The target is an aldo/keto reductase family protein from Actinomycetes, and the binder is a nanobody; residues are numbered straight along each chain.

Target sequence: MERLDAVNLRLPDDNTAPYDFKALLDAMIAIRDEGLIAGIGLSNTTRDRLLEAVHHTEIVCVQNALNLLNRDSLPILRECQELGIAFVPFFPLASAFGGVNHLLTHPTLTATAHRLRALPSQVALAWLLNLAPNVLLIPGTSSLPHLIDNTTTTRIHLDQEAQEALNTLTP
Starting nanobody, the first template: DVQLVESGGGVVQPGGSLRLSCVASGYTSDFLTMGWYRQAPGKEREKVAHIFRDGKTYYADSAKGRFTISRDESKNTVYLQMNSLRPEDTAAYYCRALSSSSLIVYWGQGTLVTVSS

The two are predicted to dock like this:
């Protein structure tokens, strides 16, 4: 047990109140340089904050919301590909609202999963892993309790029909 | 122990070419990406290029069209072919790798490239 983990600096959702991003980042840098954490990531980041952070220090990952129904972070995923940074989708299977998970019950997803003889959750996670080589899944998703990349998830093959249906899926 | 060892640096005239090599040893099977960074005297370290394990490549604007990153999986080696070199390419060039399982970044010791008129 000689490894330390990377730790994310979580940014505020609504940047209506001022905060000193550089001061927060400097505190994380000091903690990393003391050897208390292995690396620095960002969560809930904007593109501008990511680009600012990489000018000051090495960033090893970004954790932002991303799933079949919430694709607002796709431009940030592309920036992470450009920067050589891992991307960890937050809420990869969305969440239940009012007792219903609108992603896992979505008719396009369930029809695709039925055709592929897979669970809707398995298809949704496979879609995320196919987006880019730098996508890593967090522990505790479905039956996969550890980080998973596209080299370890080979049991679900999304054919062209599935890719087209999922890529154009709407709420 | 993961180690990254660069070679291939040297002195070259403007317009010339060099090929850098980075050999990785130790546990390397979980590398998400490998790439090249550089640092000129008095400047901050900057990305030059990286390659993901699926072979997709990315370049900084200053490198596009002149530099090519490639990988030899059988030798755990990543290369940077640098063509049409300019004096502003003078820098120490560093190999970088990111582990997907631990999110640890590894750096090489660097190799010096000097482009002199």
């Amino acid at each position: 047990m000689e490894r330390l983990d990377a730790v994310n600096l979580r940014l505020p959702d609504d940047n209506t109140a001022p905060y000193d991003f550089k001061a927060l980042l400097d505190a994380m840098i000091a903690i990393r340089d003391e050897g208390l954490i292995a690396g620095i990531g960002l969560s809930n980041t904007t593109r501008d904050r990511l680009l600012e952070a990489v000018h000051h220090t090495e960033i090893v990952c970004v954790q932002n919301a991303l799933n079949l129904l919430n694709r607002d972070s796709l431009p940030i995923l592309r920036e992470c590909q450009e920067l050589g940074i891992a991307f960890v989708p937050f809420f990869p299977l969305a969440s239940a609202f009012g007792g219903v998970n609108h992603l896992l019950t979505h008719p396009t997803l369930t029809a695709t999963a039925h055709r592929l003889r897979a669970l809707p959750s398995q298809v949704a996670l496979a879609w995320l892993l196919n987006l880019a080589p730098n996508v890593l899944l967090i522990p505790g998703t479905s039956s996969l309790p550890h980080l998973i990349d596209n080299t370890t998830t080979t049991r679900i093959h999304l054919d062209q029909e599935a890719q087209e249906a999922l890529n154009t899926l709407t709420p | 122990d993961v180690q990254l060892v660069e070679s291939g640096g040297g002195v070259v005239q403007p317009g010339g070419s060099l090929r850098l090599s980075c050999v990785a040893s130790g546990y390397t099977s979980d590398f998400l990406t490998m790439g090249w960074y550089r640092q000129a005297p008095g400047k901050e370290r900057e990305k030059v290029a990286h390659i993901f394990r699926d072979g997709k490549t990315y370049y900084a604007d200053s490198a596009k069209g002149r530099f090519t990153i490639s990988r030899d999986e059988s030798k755990n080696t990543v290369y940077l072919q640098m063509n049409s070199l300019r004096p502003e390419d003078t820098a120490a060039y560093y190999c970088r790798a990111l582990s997907s399982s631990s999110l640890i970044v590894y750096w090489g010791q660097g190799t010096l490239v000097t482009v002199s008129s």

Everything below, structures and outcomes alike, is computed; no binding has been measured in an assay.

Trial 1 combines Y58Q in CDR2 with R96Y and S101Y in CDR3. Together these mutations are predicted to diminish binding greatly, so the template stays as it is. In the template, Y58 hydrogen-bonds to the target's Q81 and lies against Q81 and E82, R96 forms a salt bridge with the target's E58, and S101 only grazes L147. The model finds no reliable placement for any of the three replacements. A likely factor is the lost charge pair, since tyrosine cannot offer E58 a positive charge, but the trial does not separate the three changes.

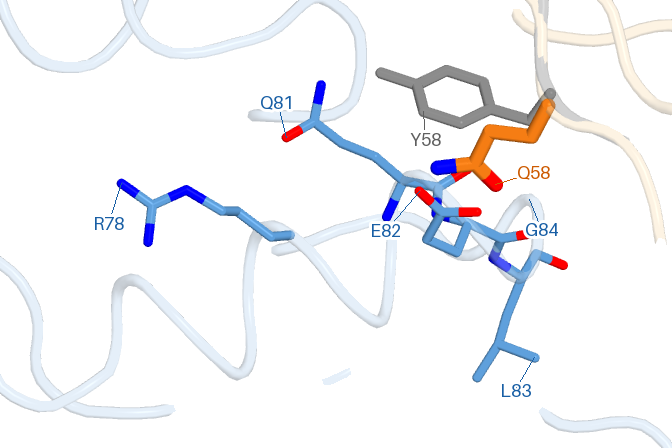
Close-up of Y58Q laid onto the earlier design's pose, with the old side chain in gray, the new one in orange and target residues including Q81, E82 and G84 in blue. Here and below, any dashes link polar atoms that lie close in one sampled model; a bond that most other predictions lack is treated as absent in the text.

Trial 2 takes the same template and makes F52L + R53K in CDR2 and S100T in CDR3. Binding is again predicted to drop sharply, and the three mutations are discarded. F52 rests on the target's Q81, P133 and N134; R53 pairs with D149 and touches T151; S100 hydrogen-bonds to D149. None of the new side chains is placed with confidence. R53K keeps the positive charge and S100T keeps the hydroxyl, so the loss of the aromatic ring at 52 may matter most, though that is only an inference.

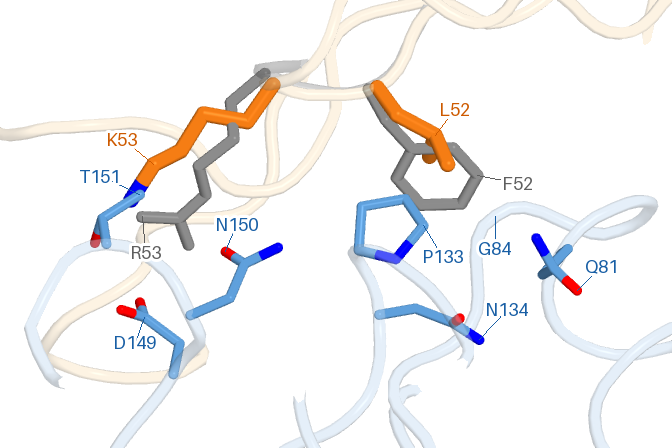
Close-up of F52L and R53K laid onto the earlier design's pose, with target residues including Q81, P133, N134, D149 and T151.

Trial 3 pairs K56T in CDR2 with S100R in CDR3. This pair is predicted to boost binding, and both mutations enter the template. K56 has only a slight contact with the target's Q81, and T56 has an equally slight one with P133. At position 100 the change is clearer: serine's hydrogen bond to D149 disappears, and R100 lies against L136 instead. The long, partly greasy arginine side chain can plausibly cover a leucine that serine is too short to reach. Which of the two mutations contributes more is unknown.

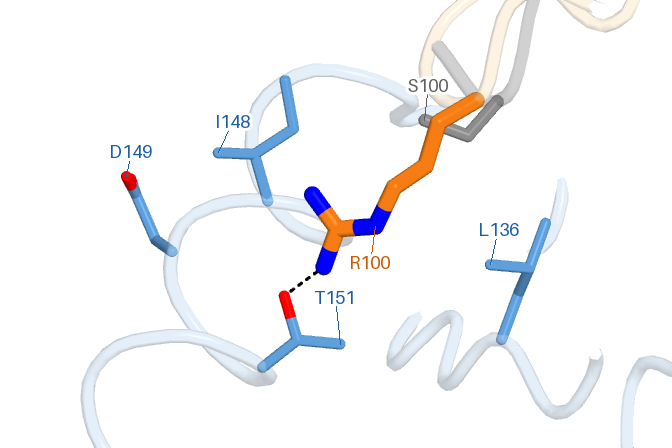
Close-up of S100R with the target's L136, I148, D149 and T151.

Trial 4 tests R96M + L103F, both in CDR3, on the template that now carries T56 and R100. The prediction is a large loss of binding, and the template is kept. R96 holds its salt bridge with the target's E58, while L103 sits against A6 and C61. Neither M96 nor F103 gets a trustworthy position in the model. Methionine has no charge to answer E58, which probably hurts; the part played by the larger ring at 103 cannot be told apart here.

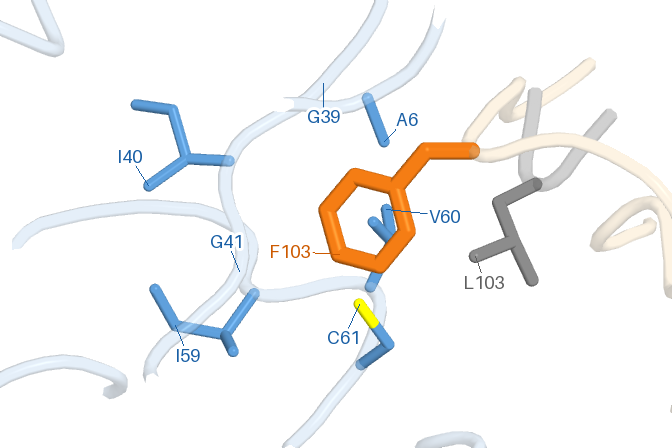
Close-up of L103F laid onto the earlier design's pose, with target residues including A6, I59, V60 and C61.

Trial 5 brings in L32H from CDR1, F52W from CDR2 and L103W from CDR3. It is predicted to weaken binding severely, even though the contacts grow in number. W52 covers Q81, G84, I85, P133 and N134, and W103 spreads over D5, A6, V60, C61, A86 and L136. Meanwhile H32 leaves A86 and N134 for L136, and R100 loses its own hold on L136. One reading is that the two bulky tryptophans crowd a surface that the smaller side chains fit better. The template does not change.

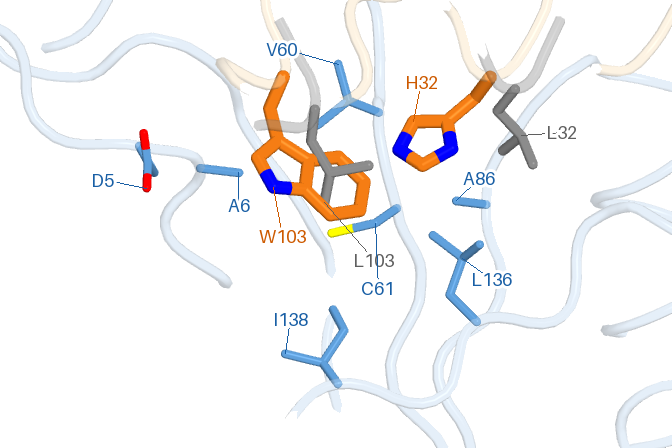
Close-up of L103W and L32H with target residues including A6, V60, C61, A86 and L136.

Trial 6 joins S101F to V105Y, both in CDR3. Binding is expected to diminish, this time by a plain rather than a large step, and neither mutation is kept. S101 has only a faint contact with I148, and F101 finds no lasting one. Y105 adds I59 and V60 to the E58 contact that V105 already has, along with a hydrogen bond to the backbone of I59. W107, in the framework, also gains a hydrogen bond to E58. In exchange, R96 loses its salt bridge with E58, and that lost charge pair may outweigh the gains.

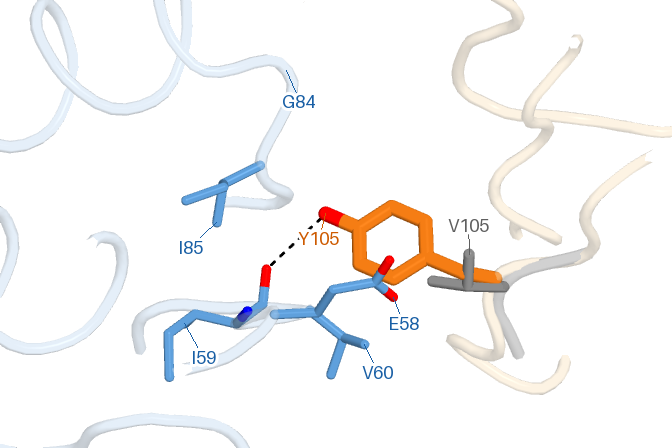
Close-up of V105Y with the target's E58, I59, V60, G84 and I85.

Trial 7 applies L32Y + L103F. The model predicts a steep fall in binding, and the template carries on unaltered. L32 packs against the target's A86 and N134, and L103 against A6 and C61, so both mutations swap a compact greasy side chain for a larger aromatic one. The model cannot place either with confidence. Size is a reasonable suspect at both positions, but the trial does not say which one matters more.

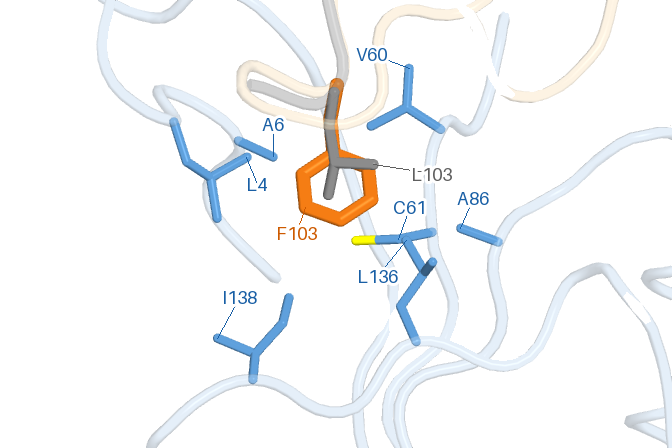
Close-up of L103F with target residues including A6, V60, C61, A86 and L136.

Trial 8 sets L32F beside L98E and R100F. Predicted binding falls a long way, and all three are dropped. L98 rests on the target's V60, L32 on A86 and N134, and R100 on L136; none of the replacements settles into a dependable position. The simplest inference concerns L98E, which puts a charged group where a greasy side chain meets a valine. The two phenylalanines may contribute as well.

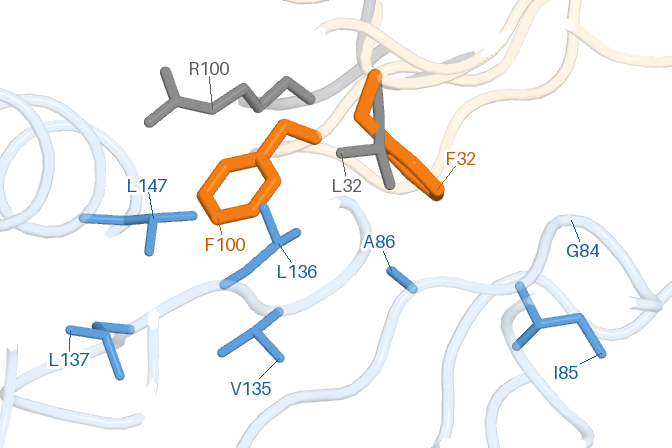
Close-up of R100F and L32F laid onto the earlier design's pose, with target residues including I85, A86, L136 and L147.

Trial 9 is F52L + D54E in CDR2 together with L98E in CDR3. Here too a large loss of binding is predicted, and the template is retained. F52 covers Q81, P133 and N134, D54 sits against P133, and L98 meets V60. The model is unsure of all three new side chains. D54E preserves the charge, so the suspicion falls more on the missing ring at 52 and the acid facing V60, without any way to divide the blame.

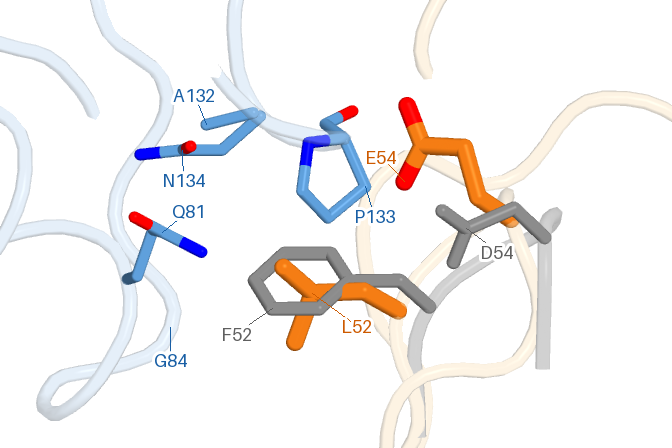
Close-up of F52L and D54E laid onto the earlier design's pose, with target residues including Q81, P133 and N134.

Trial 10 changes L98Y and S101D in CDR3. The outcome is a strong predicted decline, so the template stands. Y98 looks well placed by itself: it keeps V60, adds A86 and hydrogen-bonds to the backbone of V60. D101, however, has no stable contact, the whole nanobody shifts on the target, and L103 comes away from C61. Perhaps the larger tyrosine gains its contacts only by disturbing its neighbors.

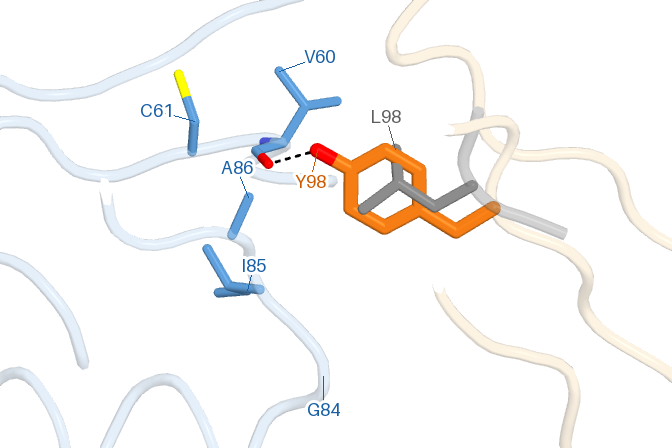
Close-up of L98Y with the target's V60, C61, G84, I85 and A86.

Trial 11 substitutes H50Y in CDR2 and R96Y in CDR3. Binding is predicted to be much weaker, and the two tyrosines are not carried forward. H50 hydrogen-bonds to the backbone of the target's Q81 and packs against E82 and G84, while R96 pairs with E58. Both new side chains are left without a reliable placement. As in the other trials that replace R96, the missing positive charge opposite E58 is a plausible cause, though H50Y may share it.

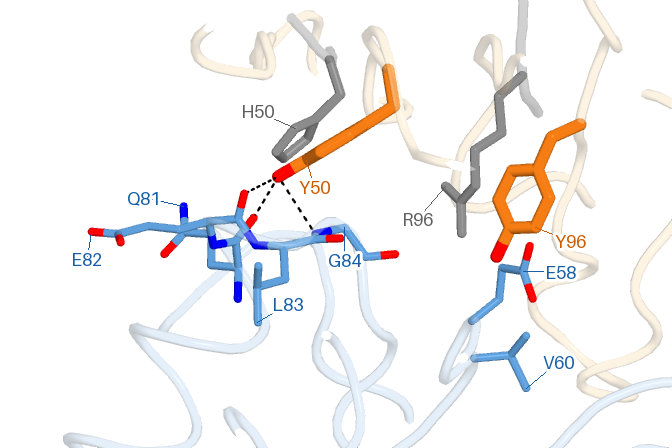
Close-up of H50Y and R96Y with target residues including E58, Q81, E82 and G84.

Trial 12 mixes D54H and Y58L from CDR2 with L103F from CDR3. The computed result is far poorer binding, and the template remains in place. F103 reaches more of the target than L103 does, touching A6, V60, C61, A86, L136 and I138. T56 also moves onto P133, and R96 gains a hydrogen bond to the backbone of G84. Against this, L58 cannot hydrogen-bond to Q81 through its side chain, H50 loses its contacts with Q81 and E82, and K47 loses a hydrogen bond to the backbone of L83. The extra greasy contact probably does not repay those polar losses.

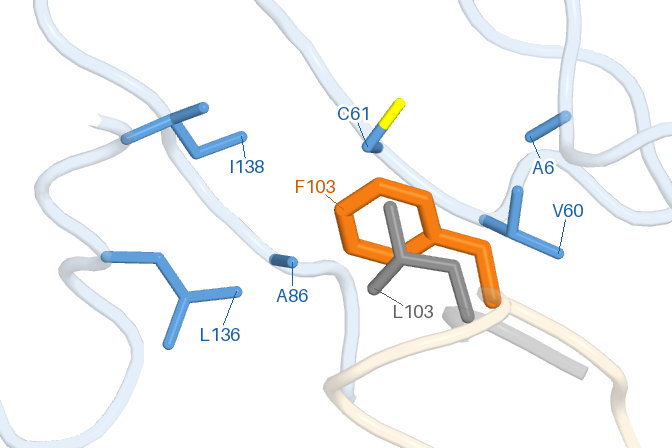
Close-up of L103F with the target's A6, V60, C61, A86, L136 and I138.

Trial 13 puts H50R next to F52H, both in CDR2. It is predicted to diminish binding heavily, and neither mutation survives. H50 meets Q81, E82 and G84, and F52 covers Q81, P133 and N134. The model gives no dependable position for R50 or H52. An arginine near E82 might look attractive on charge alone, so the smaller, more polar ring at 52 is one possible reason for the loss.

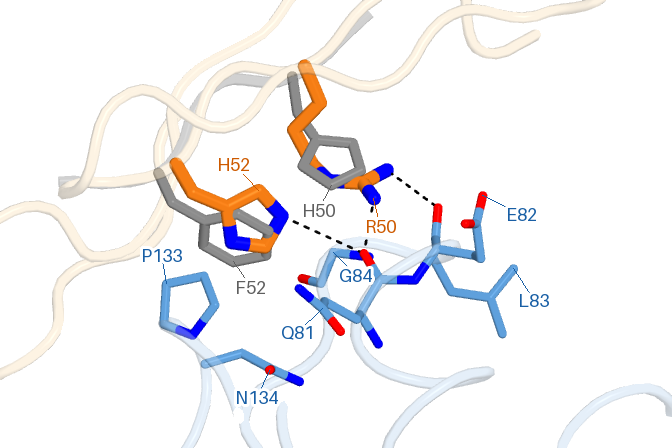
Close-up of H50R and F52H with target residues including Q81, E82, G84, P133 and N134.

Trial 14 makes L32M, D54S and S101F, one in each CDR. Despite the modest look of the changes, a large drop in binding is predicted, and the template is left alone. M32 keeps the same contacts as L32, with A86 and N134. S54 has less contact with P133 than D54 does, and F101 finds no steady partner. These contacts do not account for the size of the drop.

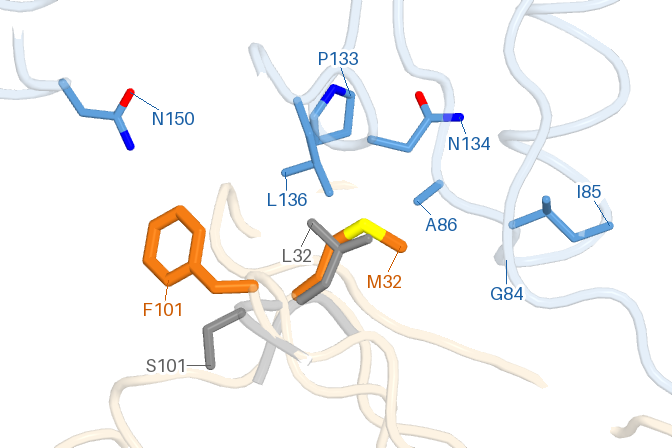
Close-up of L32M and S101F with target residues including A86, P133, N134 and L136.

Trial 15 combines D54N and Y58D in CDR2 with V105A in CDR3. This set is predicted to boost binding, and all three mutations join the template. Some contacts shrink: N54 and A105 touch the target only lightly, D58 keeps E82 but gives up Q81, and K47 loses its hydrogen bond to the backbone of L83. Others appear: T56 packs on P133, R96 adds a hydrogen bond to the backbone of G84, and W107 hydrogen-bonds to E58. The smaller alanine may leave more room for R96 and W107 around E58. Why an acid is tolerated beside E82 is not explained by the contacts.

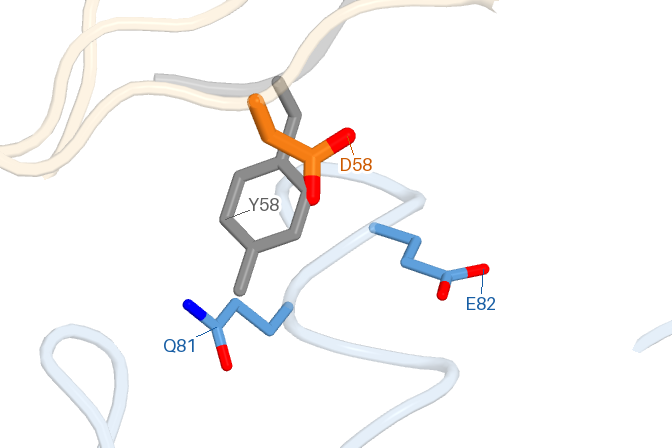
Close-up of Y58D with the target's Q81 and E82.

The overall best is therefore the trial 15 design, which carries K56T, S100R, D54N, Y58D and V105A and is predicted to bind far better than the starting nanobody.

Final nanobody: DVQLVESGGGVVQPGGSLRLSCVASGYTSDFLTMGWYRQAPGKEREKVAHIFRNGTTDYADSAKGRFTISRDESKNTVYLQMNSLRPEDTAAYYCRALSRSSLIAYWGQGTLVTVSS

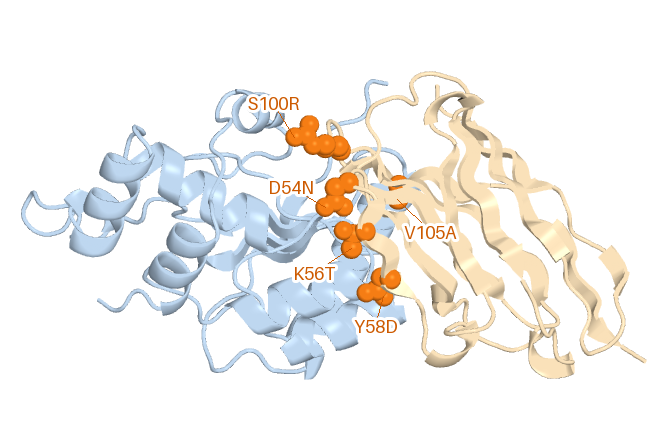
The whole final complex, with the target in pale blue, the nanobody in pale orange and the side chains that differ from the start as orange spheres.

What the predictions favor on this target is a positive charge facing E58, framed by compact greasy side chains. R96 is the clearest case: tyrosine and methionine there both come with large losses, although always alongside other mutations. L32, L98 and L103 sit against A86, V60 and C61, and leucine is the best option tried at each. Aromatics at these positions, or an acid at 98, are best avoided, even when they add contacts. F52 suits the patch formed by Q81, P133 and N134, where leucine, histidine and tryptophan all appear in losing combinations. H50 is also best left alone, as neither tyrosine nor arginine helps.

Other positions have more room for change. Arginine at 100 reaches L136 and belongs to a winning pair, whereas threonine and phenylalanine there fall in losing sets. A small side chain at 105, next to E58, looks better than a bulky one. Asparagine at 54 and aspartate at 58 arrive together with that alanine, so their separate worth is unknown. Position 101 offers little to build on, since none of the replacements tried there gains a steady contact.